Shaping a minibinder against a Chloroflexota RelE/ParE family toxin

The target was a RelE/ParE family toxin from a type II toxin-antitoxin system of a Chloroflexota bacterium, and the sequence used may be just one domain of the protein. The site covered two helices and the neighbouring strand surface, where acidic and basic side chains lie among small polar and hydrophobic ones.

Target sequence: MPTQVDSSEAFDKESRRLNRRFPSLEAEIDRLTTQLEQDARPGVKLAGIGYEAYKVRLPNRSARRGKSGGFRVIYQEKSGRLVLLLLLYSKTERADIPNDVIIRVIEEFG

The starting binder was a helical protein of 83 residues: MSEAERLEELRREVARLYAEARELARRASPEAGRYFEDNFAGGGWRRLAREYARREGVSFLEAKRLVGREVVERFREYERRRR

Backbone model:
């Protein structure tokens, strides 16, 4: 059975905000979703946090002139058949989210 | 055509449907534009597609294309009725 991909309320709220400025983001989220359905786990697995979570970079194809901030997605494999897109953020707007914050988000939405 | 090429072509079609739906909504009225942004942009379209894919046994992108075609037609109907 293919992996099901869902998203947190926080992810969806931020995607709505960012899509207004960067319309290409929706296509990049679609590309990520397809990879996850096909059992790829792109990005870097977060070590030492006690959960199967990953951080992956998405390109900002709406940005002109090479001002690449890009986007970051944190996602969690909740089971072998369910992946949850937890967090989305723009690299140009904020620093990376530390692991202890990611753990709190997982435990709040888990 | 390879699987990767087929998926990319489908992704481009979904992107075109998204852009068309957004433009139709904005042209139809400020209310329709806000409705699109609040209910489809950013997560709603993906959620509907995921539900459809699970129910009908089709891929996410195929489901998103089908939902997208219905959304575009819904806004075209809305625009026609306002005349």
């Amino acid at each position: 059975m293919p992996t099901q991909v869902d998203s947190s309320e926080a992810f969806d709220k931020e995607s709505r905000r960012l899509n207004r400025r960067f319309p290409s983001l929706e296509a990049e989220i679609d590309r990520l979703t397809t990879q996850l359905e096909q059992d790829a786990r792109p990005g870097v697995k977060l070590a030492g946090i006690g959960y199967e979570a990953y951080k992956v970079r998405l390109p900002n194809r709406s940005a002109r002139r090479g001002k690449s901030g890009g986007f970051r997605v944190i996602y969690q494999e909740k089971s072998g058949r369910l992946v949850l897109l937890l967090l989305l953020y723009s690299k140009t707007e904020r620093a990376d989210i530390p692991n202890d914050v990611i753990i709190r988000v997982i435990e709040e939405f888990g | 055509m390879s699987e990767a090429e087929r998926l990319e072509e489908l992704r481009r079609e979904v992107a075109r449907l998204y852009a068309e739906a957004r433009e139709l909504a904005r042209r139809a009225s400020p209310e329709a534009g806000r409705y699109f942004e609040d209910n489809f942009a950013g997560g709603g379209w993906r959620r509907l597609a995921r539900e459809y894919a699970r129910r009908e046994g089709v891929s996410f992108l195929e489901a998103k294309r089908l939902v997208g075609r219905e959304v575009v037609e819904r806004f075209r109907e809305y625009e026609r009725r306002r005349r």

All structures and binding outcomes here were computational predictions, and none was measured in the lab.

At the start, the binder's helix 1 lay against the target's Glu26 and Arg31, and its helix 4 against the target's Glu26, Asp30 and Thr33. Helix 3 reached from the target's strand at Gln4 to Ser7 across to both helices of the site. Each variant was made from the running best, initially the starting design, and compared with it.

1. Binder Glu8 in helix 1 and Phe60 in helix 4 were both changed to Lys. Glu8 had formed a salt bridge with the target's Arg31, and Phe60 had rested against the target's Asp30 and Thr33. The pair was predicted to weaken binding severely, and no reliable bound arrangement emerged. Putting a positive charge opposite an arginine and removing an aromatic surface were both plausible costs, but their shares could not be separated.

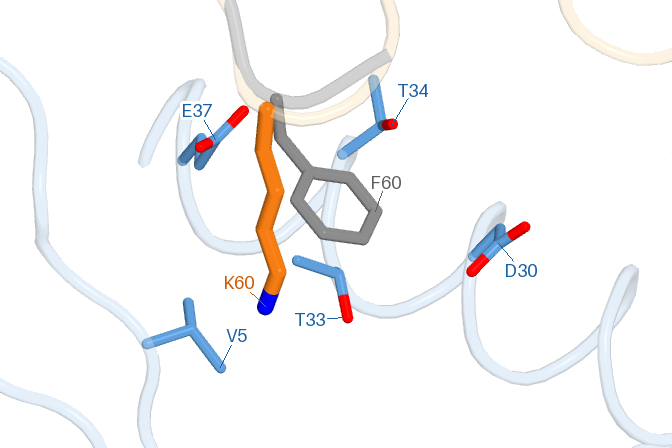
Phe60 to Lys, overlaid on the earlier design's pose near target Asp30, Thr33 and Glu37, with the old side chain gray, the new one orange and target residues blue. These views use one predicted model apiece and draw its polar contacts as dashes; only those that persist from model to model count as bonds in the text.

2. The binder's Phe60, the ring lying on target Asp30 and Thr33, was changed to Arg on its own. This variant scored below the running best and could not be placed on the target with confidence. Arginine might look like a natural partner for the aspartate, but the result suggested that a flat, nonpolar ring served this patch better than a flexible, charged chain.

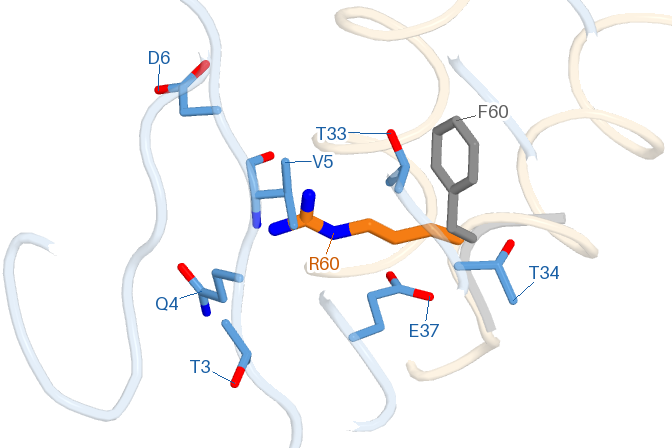
Phe60 to Arg, laid onto the earlier pose, with target Thr33, Thr34, Glu37 and the strand from Thr3 to Asp6.

3. Next came binder Lys64 to Arg, in helix 4. The lysine had made salt bridges with the target's Glu26 and Asp30 while also leaning on Asp30. The substitution was predicted to be harmful, and the docking became uncertain. Since the charge was preserved, shape may have mattered: a broad guanidinium group may not fit where lysine's compact amino group did.

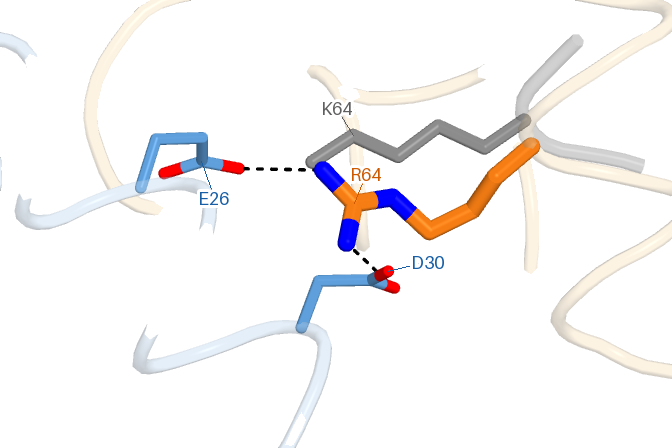
Lys64 to Arg beside the target's Glu26 and Asp30.

4. In helix 2, binder Asp38 to Tyr replaced a residue that only grazed the target's Arg16. The variant ranked about level with the running best, which stayed in place. The tyrosine did settle against Arg16, as aromatic rings often do with arginine, but this added contact brought no evident benefit.

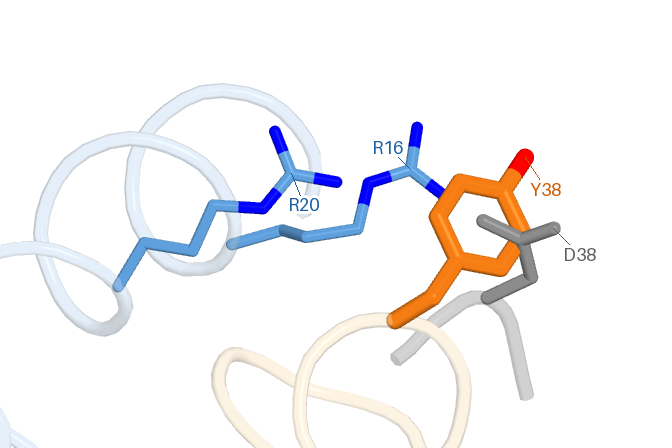
Asp38 to Tyr with the target's Arg16 and Arg20.

5. Binder Lys64 to Ile put a branched hydrocarbon in place of the residue bridging target Glu26 and Asp30. It ranked lower, with no dependable model of the complex. Isoleucine cannot pair with a carboxylate, so it probably left those acids without a partner. Together with the arginine result, this suggested that the position needed both lysine's charge and its shape.

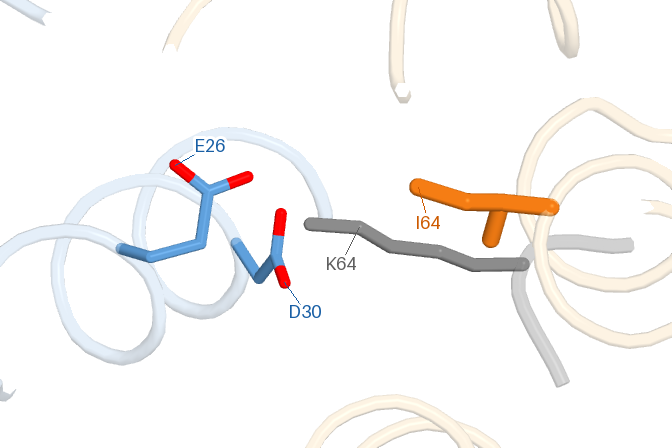
Lys64 to Ile next to target Glu26 and Asp30.

6. Binder Val14 to Ile added a methylene group in helix 1, where the valine had only brushed the target's Asp30. The change was predicted to weaken binding, and the binder's placement was left in doubt. So faint an original contact did not explain the loss, although crowding by the larger side chain was possible.

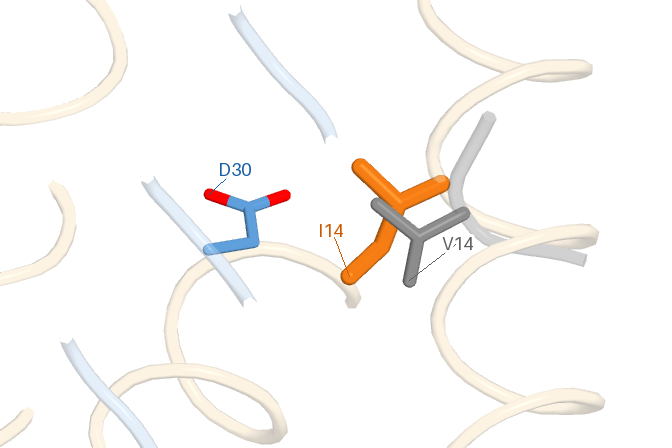
Val14 to Ile near the target's Asp30.

7. This variant combined binder Arg11 to Tyr with Arg22 to His, both in helix 1. Arg11 had lain against the target's Arg31, bringing like charges together, while Arg22 had been at the fringe of target Asn19 and Pro23. It scored far below the running best and gave no trustworthy pose. Removing an apparent repulsion was evidently not enough, and neither substitution could be blamed individually.

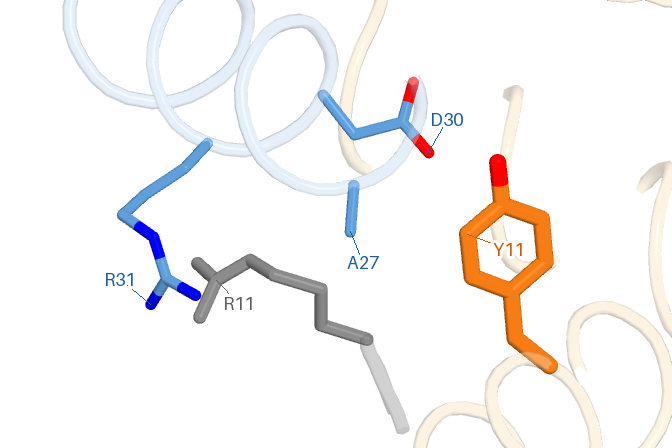
Arg11 to Tyr, superimposed on the earlier pose, with target Ala27, Asp30 and Arg31.

8. Binder Glu8 to Phe and Lys64 to Tyr were made together. Glu8 had been paired with the target's Arg31, and Lys64 with its Glu26 and Asp30. The combination was predicted to be very harmful, and no convincing complex was obtained. Neutral rings could not reproduce those salt bridges, which was a likely cause, though the cost of changing Glu8 was not isolated.

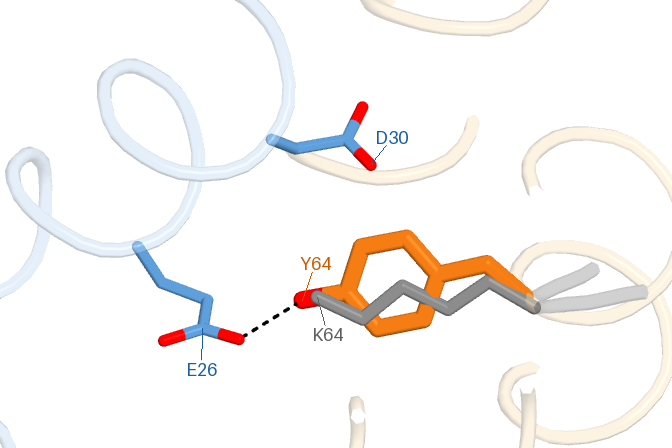
Lys64 to Tyr alongside target Glu26 and Asp30.

9. In helix 3, binder Arg50 was changed to Met. The arginine had covered the target's Val5 and Asp6, formed a salt bridge with Asp6, and hydrogen bonded to Ser7 and the backbone of Val5. The substitution was predicted to strengthen binding greatly, and this variant became the running best. Methionine kept the packing on Val5 and Asp6 and gave up the polar interactions. A flexible nonpolar chain may have covered this strand without the cost of stripping water from a charged group.

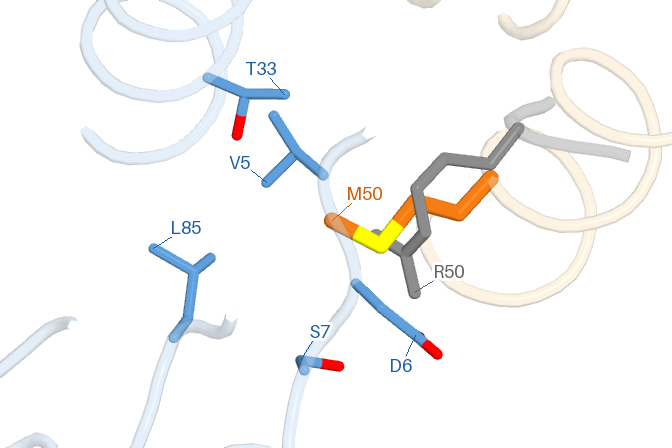
Arg50 to Met with target Val5, Asp6, Ser7, Thr33 and Leu85.

10. With Met50 in place, binder Arg11 to Tyr was tried alone, replacing the positive side chain that lay on the target's Arg31. It ranked much lower, and its position on the target was unresolved. The old contacts offered no clear explanation, since tyrosine should have relieved the charge repulsion.

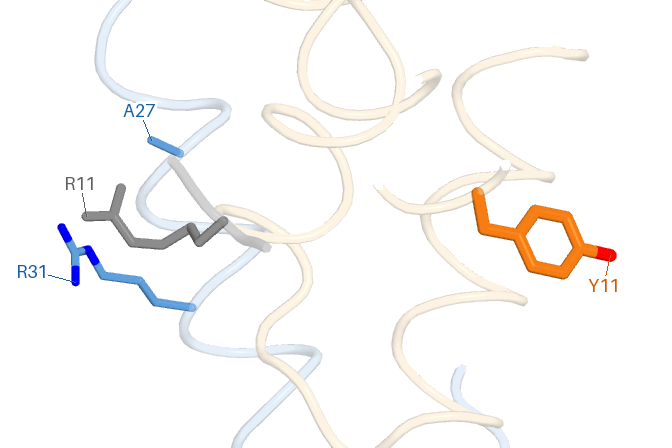
Arg11 to Tyr, placed on the earlier design's pose beside target Ala27 and Arg31.

11. Binder Arg46 to Met altered another arginine in helix 3. In the starting design it had formed salt bridges with target Asp12 and Glu26, hydrogen bonded to Ser15, and lain against Glu26 and Ile29. A large weakening of binding was predicted, with no well-defined pose. Unlike Arg50, this arginine linked acids on both target helices, a job that methionine presumably could not take over.

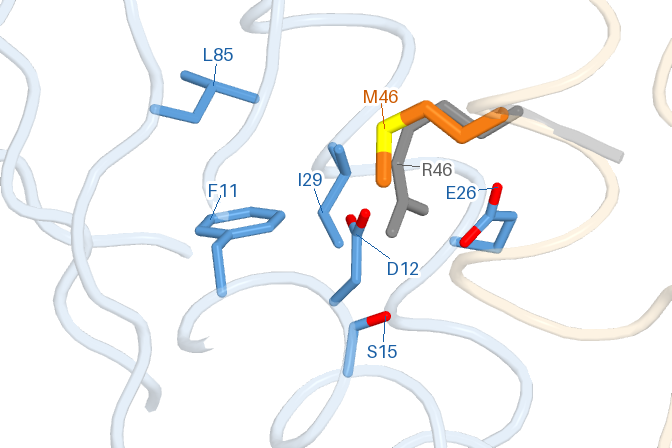
Arg46 to Met, overlaid on the earlier pose among target Asp12, Ser15, Glu26 and Ile29.

12. Binder Arg11 to Tyr was paired with Asp38 to Glu. Arg11 had sat against the like-charged target Arg31, and Asp38 had made only glancing contact with target Arg16 and Arg20. The pair was predicted to be harmless but no better, so it was not kept. Tyr11 lay on Arg31, while Glu38 just reached Arg16. Those contacts did not explain why the tyrosine was tolerated here when it had fared so poorly alone.

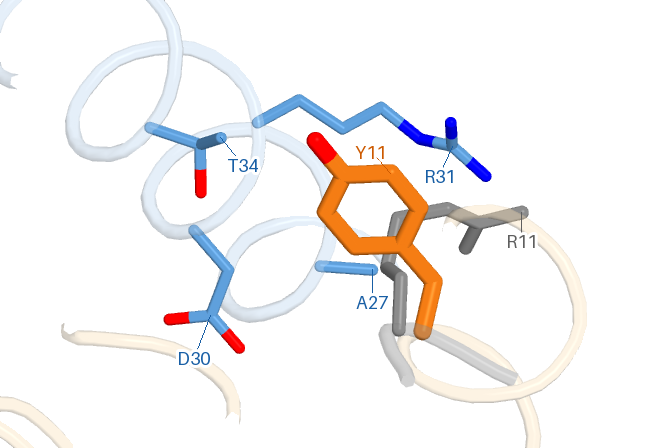
Arg11 to Tyr with the target's Ala27, Asp30, Arg31 and Thr34.

13. Binder Arg11 to Tyr was then combined with Tyr18 to Ser, also in helix 1. Arg11 still faced the target's Arg31, whereas Tyr18, which had touched target Glu26 at the start, had no consistent contact in the running best. This variant scored far above the running best and replaced it. Tyr11 packed against Arg31, and Ser18 made no lasting contact. Shrinking residue 18 may have let the helix seat itself in a way that suited the new ring, but serine was never tried alone, so the gain belonged to the pair.

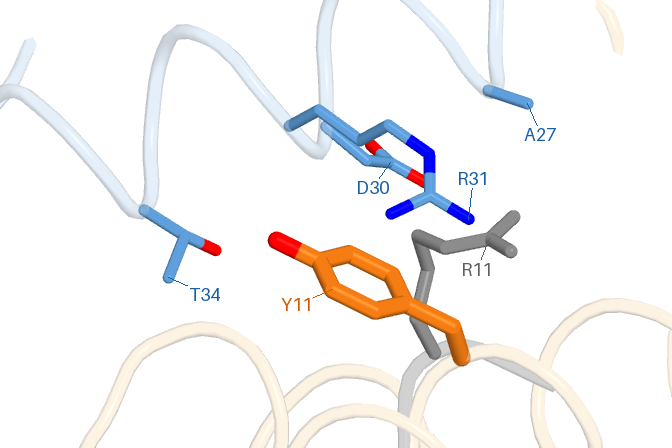
Arg11 to Tyr shown among target Ala27, Asp30, Arg31 and Thr34.

14. Binder Asp38 to Glu lengthened an acid that by now formed a salt bridge with the target's Arg20. The ranking was essentially unchanged, and Asp38 was retained. The glutamate lost that bridge and merely skimmed target Arg16, while elsewhere binder Leu7 came to rest on target Thr34. Either the bridge was worth little or the new packing offset its loss.

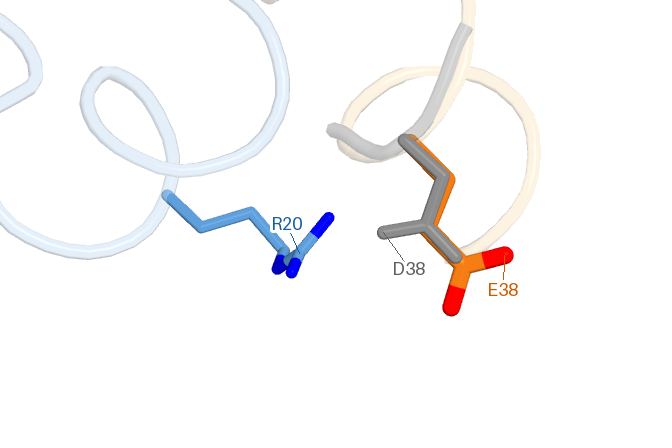
Asp38 to Glu near the target's Arg20.

15. Binder Phe75 to Ala removed a large ring from helix 4, at a position with no persistent contact with the target. The substitution was predicted to be helpful and was carried into the running best. Alanine made no regular contact either, so the interface did not account for the gain. An indirect effect on how the binder's own helices packed was one possibility.

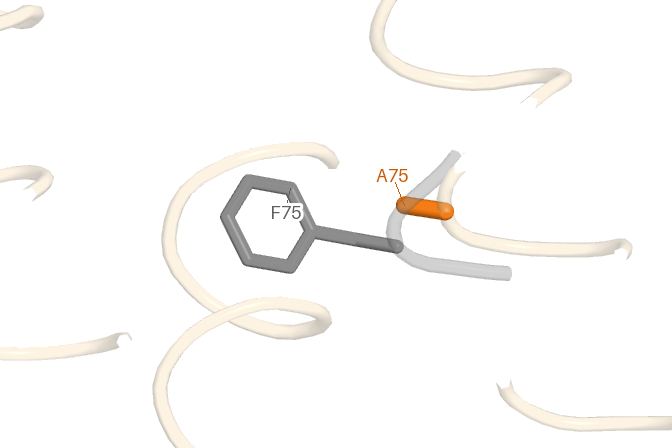
Phe75 to Ala, with no target residue close enough to be drawn.

16. Binder Tyr11 went back to Arg, together with Phe60 to Arg. Tyr11 had been lying on target Asp30 and Arg31 and hydrogen bonding to Thr34. Phe60 had covered target Asp30 and Thr33, with a hydrogen bond involving backbone to Glu37. The variant ranked far lower and lacked a credible bound pose. Losing both rings from the same target helix was the likely cause, consistent with the earlier result for Arg60 alone.

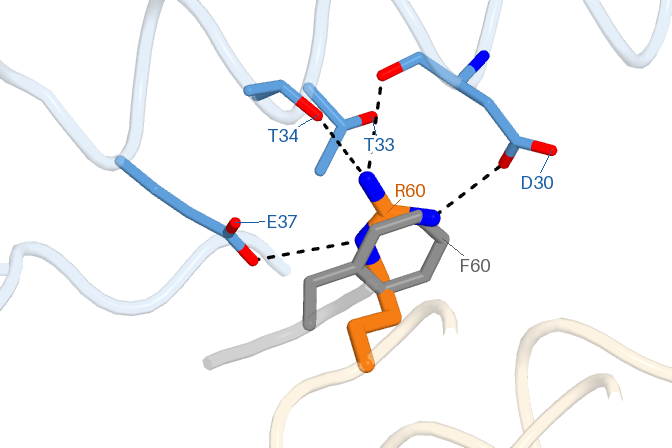
Phe60 to Arg with target Asp30, Thr33, Thr34 and Glu37.

17. Binder Asp38 to Thr took the charge off the residue paired with the target's Arg20. It scored about the same as the running best and was not adopted. Threonine packed against Arg20 without a salt bridge. With tyrosine, glutamate and threonine all making little difference, this position appeared tolerant.

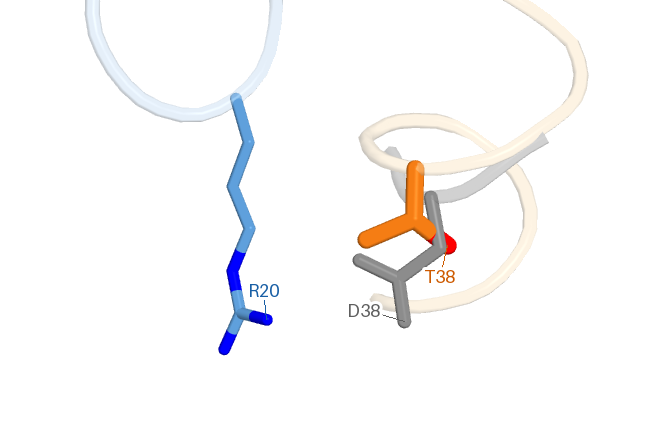
Asp38 to Thr beside target Arg20.

18. Binder Ala41 to Leu, in a loop, accompanied Leu61 to Tyr in helix 4. Ala41 had been in marginal contact with target Asn19 and Glu26, and Leu61 with target Thr34. The pair was predicted to weaken binding sharply. Leu41 remained marginal, and Tyr61 packed on target Asp30 and Thr34. Meanwhile, binder Tyr11 lost its contacts with those same residues, and binder Glu8 lost its salt bridge to target Arg31. The new ring may have displaced helix 1, although a contribution from Leu41 could not be excluded.

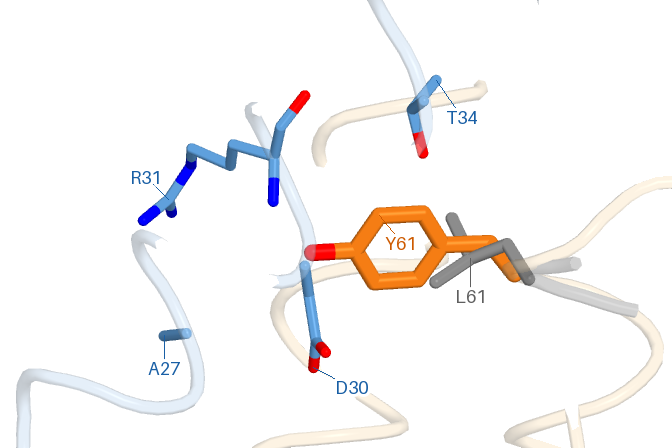
Leu61 to Tyr with target Ala27, Asp30, Arg31 and Thr34.

19. Binder Tyr11 to Arg and Met50 to Arg restored the original residues at both positions. Tyr11 had engaged target Asp30, Arg31 and Thr34, and Met50 had covered target Val5 and Asp6. The variant scored far below the running best. Arg11 again sat by the like-charged Arg31, and Arg50 regained its bridge to Asp6 but no longer packed on Val5. Binder Arg47 lost its own bridge to Asp6, and binder Gly42 lost its backbone hydrogen bonds to target Ser15 and Arg16. Competition between Arg47 and Arg50 for the same acid may have contributed, but the reversals were not separated.

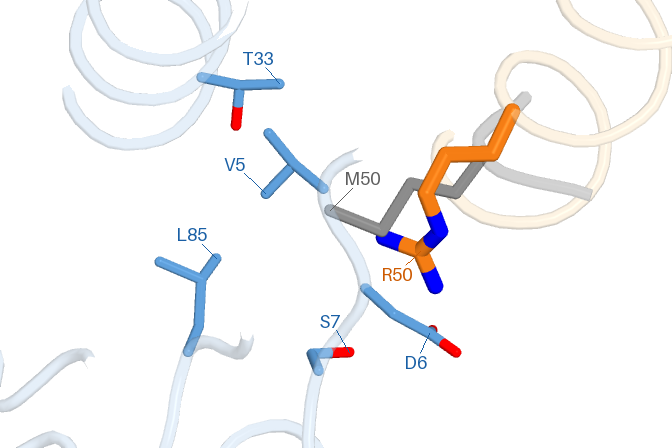
Met50 to Arg with the target's Val5, Asp6, Ser7, Thr33 and Leu85.

The overall best was variant 15, carrying Arg11 to Tyr, Tyr18 to Ser, Arg50 to Met and Phe75 to Ala. It ranked far above the starting design, and its interface was predicted with confidence.

Final sequence: MSEAERLEELYREVARLSAEARELARRASPEAGRYFEDNFAGGGWRRLAMEYARREGVSFLEAKRLVGREVVERAREYERRRR

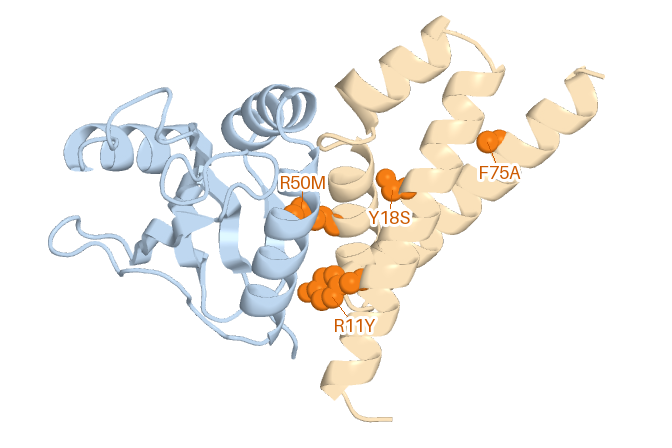
The whole final complex, with the target pale blue, the binder pale orange and the side chains that differ from the start as orange spheres.

For this target, the predictions favored specific positive partners for the acids on its helices. Binder Arg46 spanned target Asp12 and Glu26, and binder Lys64 paired with Glu26 and Asp30, where even arginine was a poorer choice. They also favored an aromatic Phe60 over target Asp30 and Thr33, and a nonpolar Met50 over target Val5 and Asp6, leaving binder Arg47 to pair with Asp6 and Asp12. Binder Glu8 supplied an acid for target Arg31 and Gly42 supplied backbone hydrogen bonds, though neither was tested alone.

Binder Tyr11 against target Asp30, Arg31 and Thr34 was favored only in company with the small Ser18. Away from the interface, the models preferred Ala to Phe at binder position 75, and they were largely indifferent at position 38. They argued against putting a positive charge at binder position 60, replacing Arg46 or Lys64, or adding bulk at position 14 or at 41 and 61 together.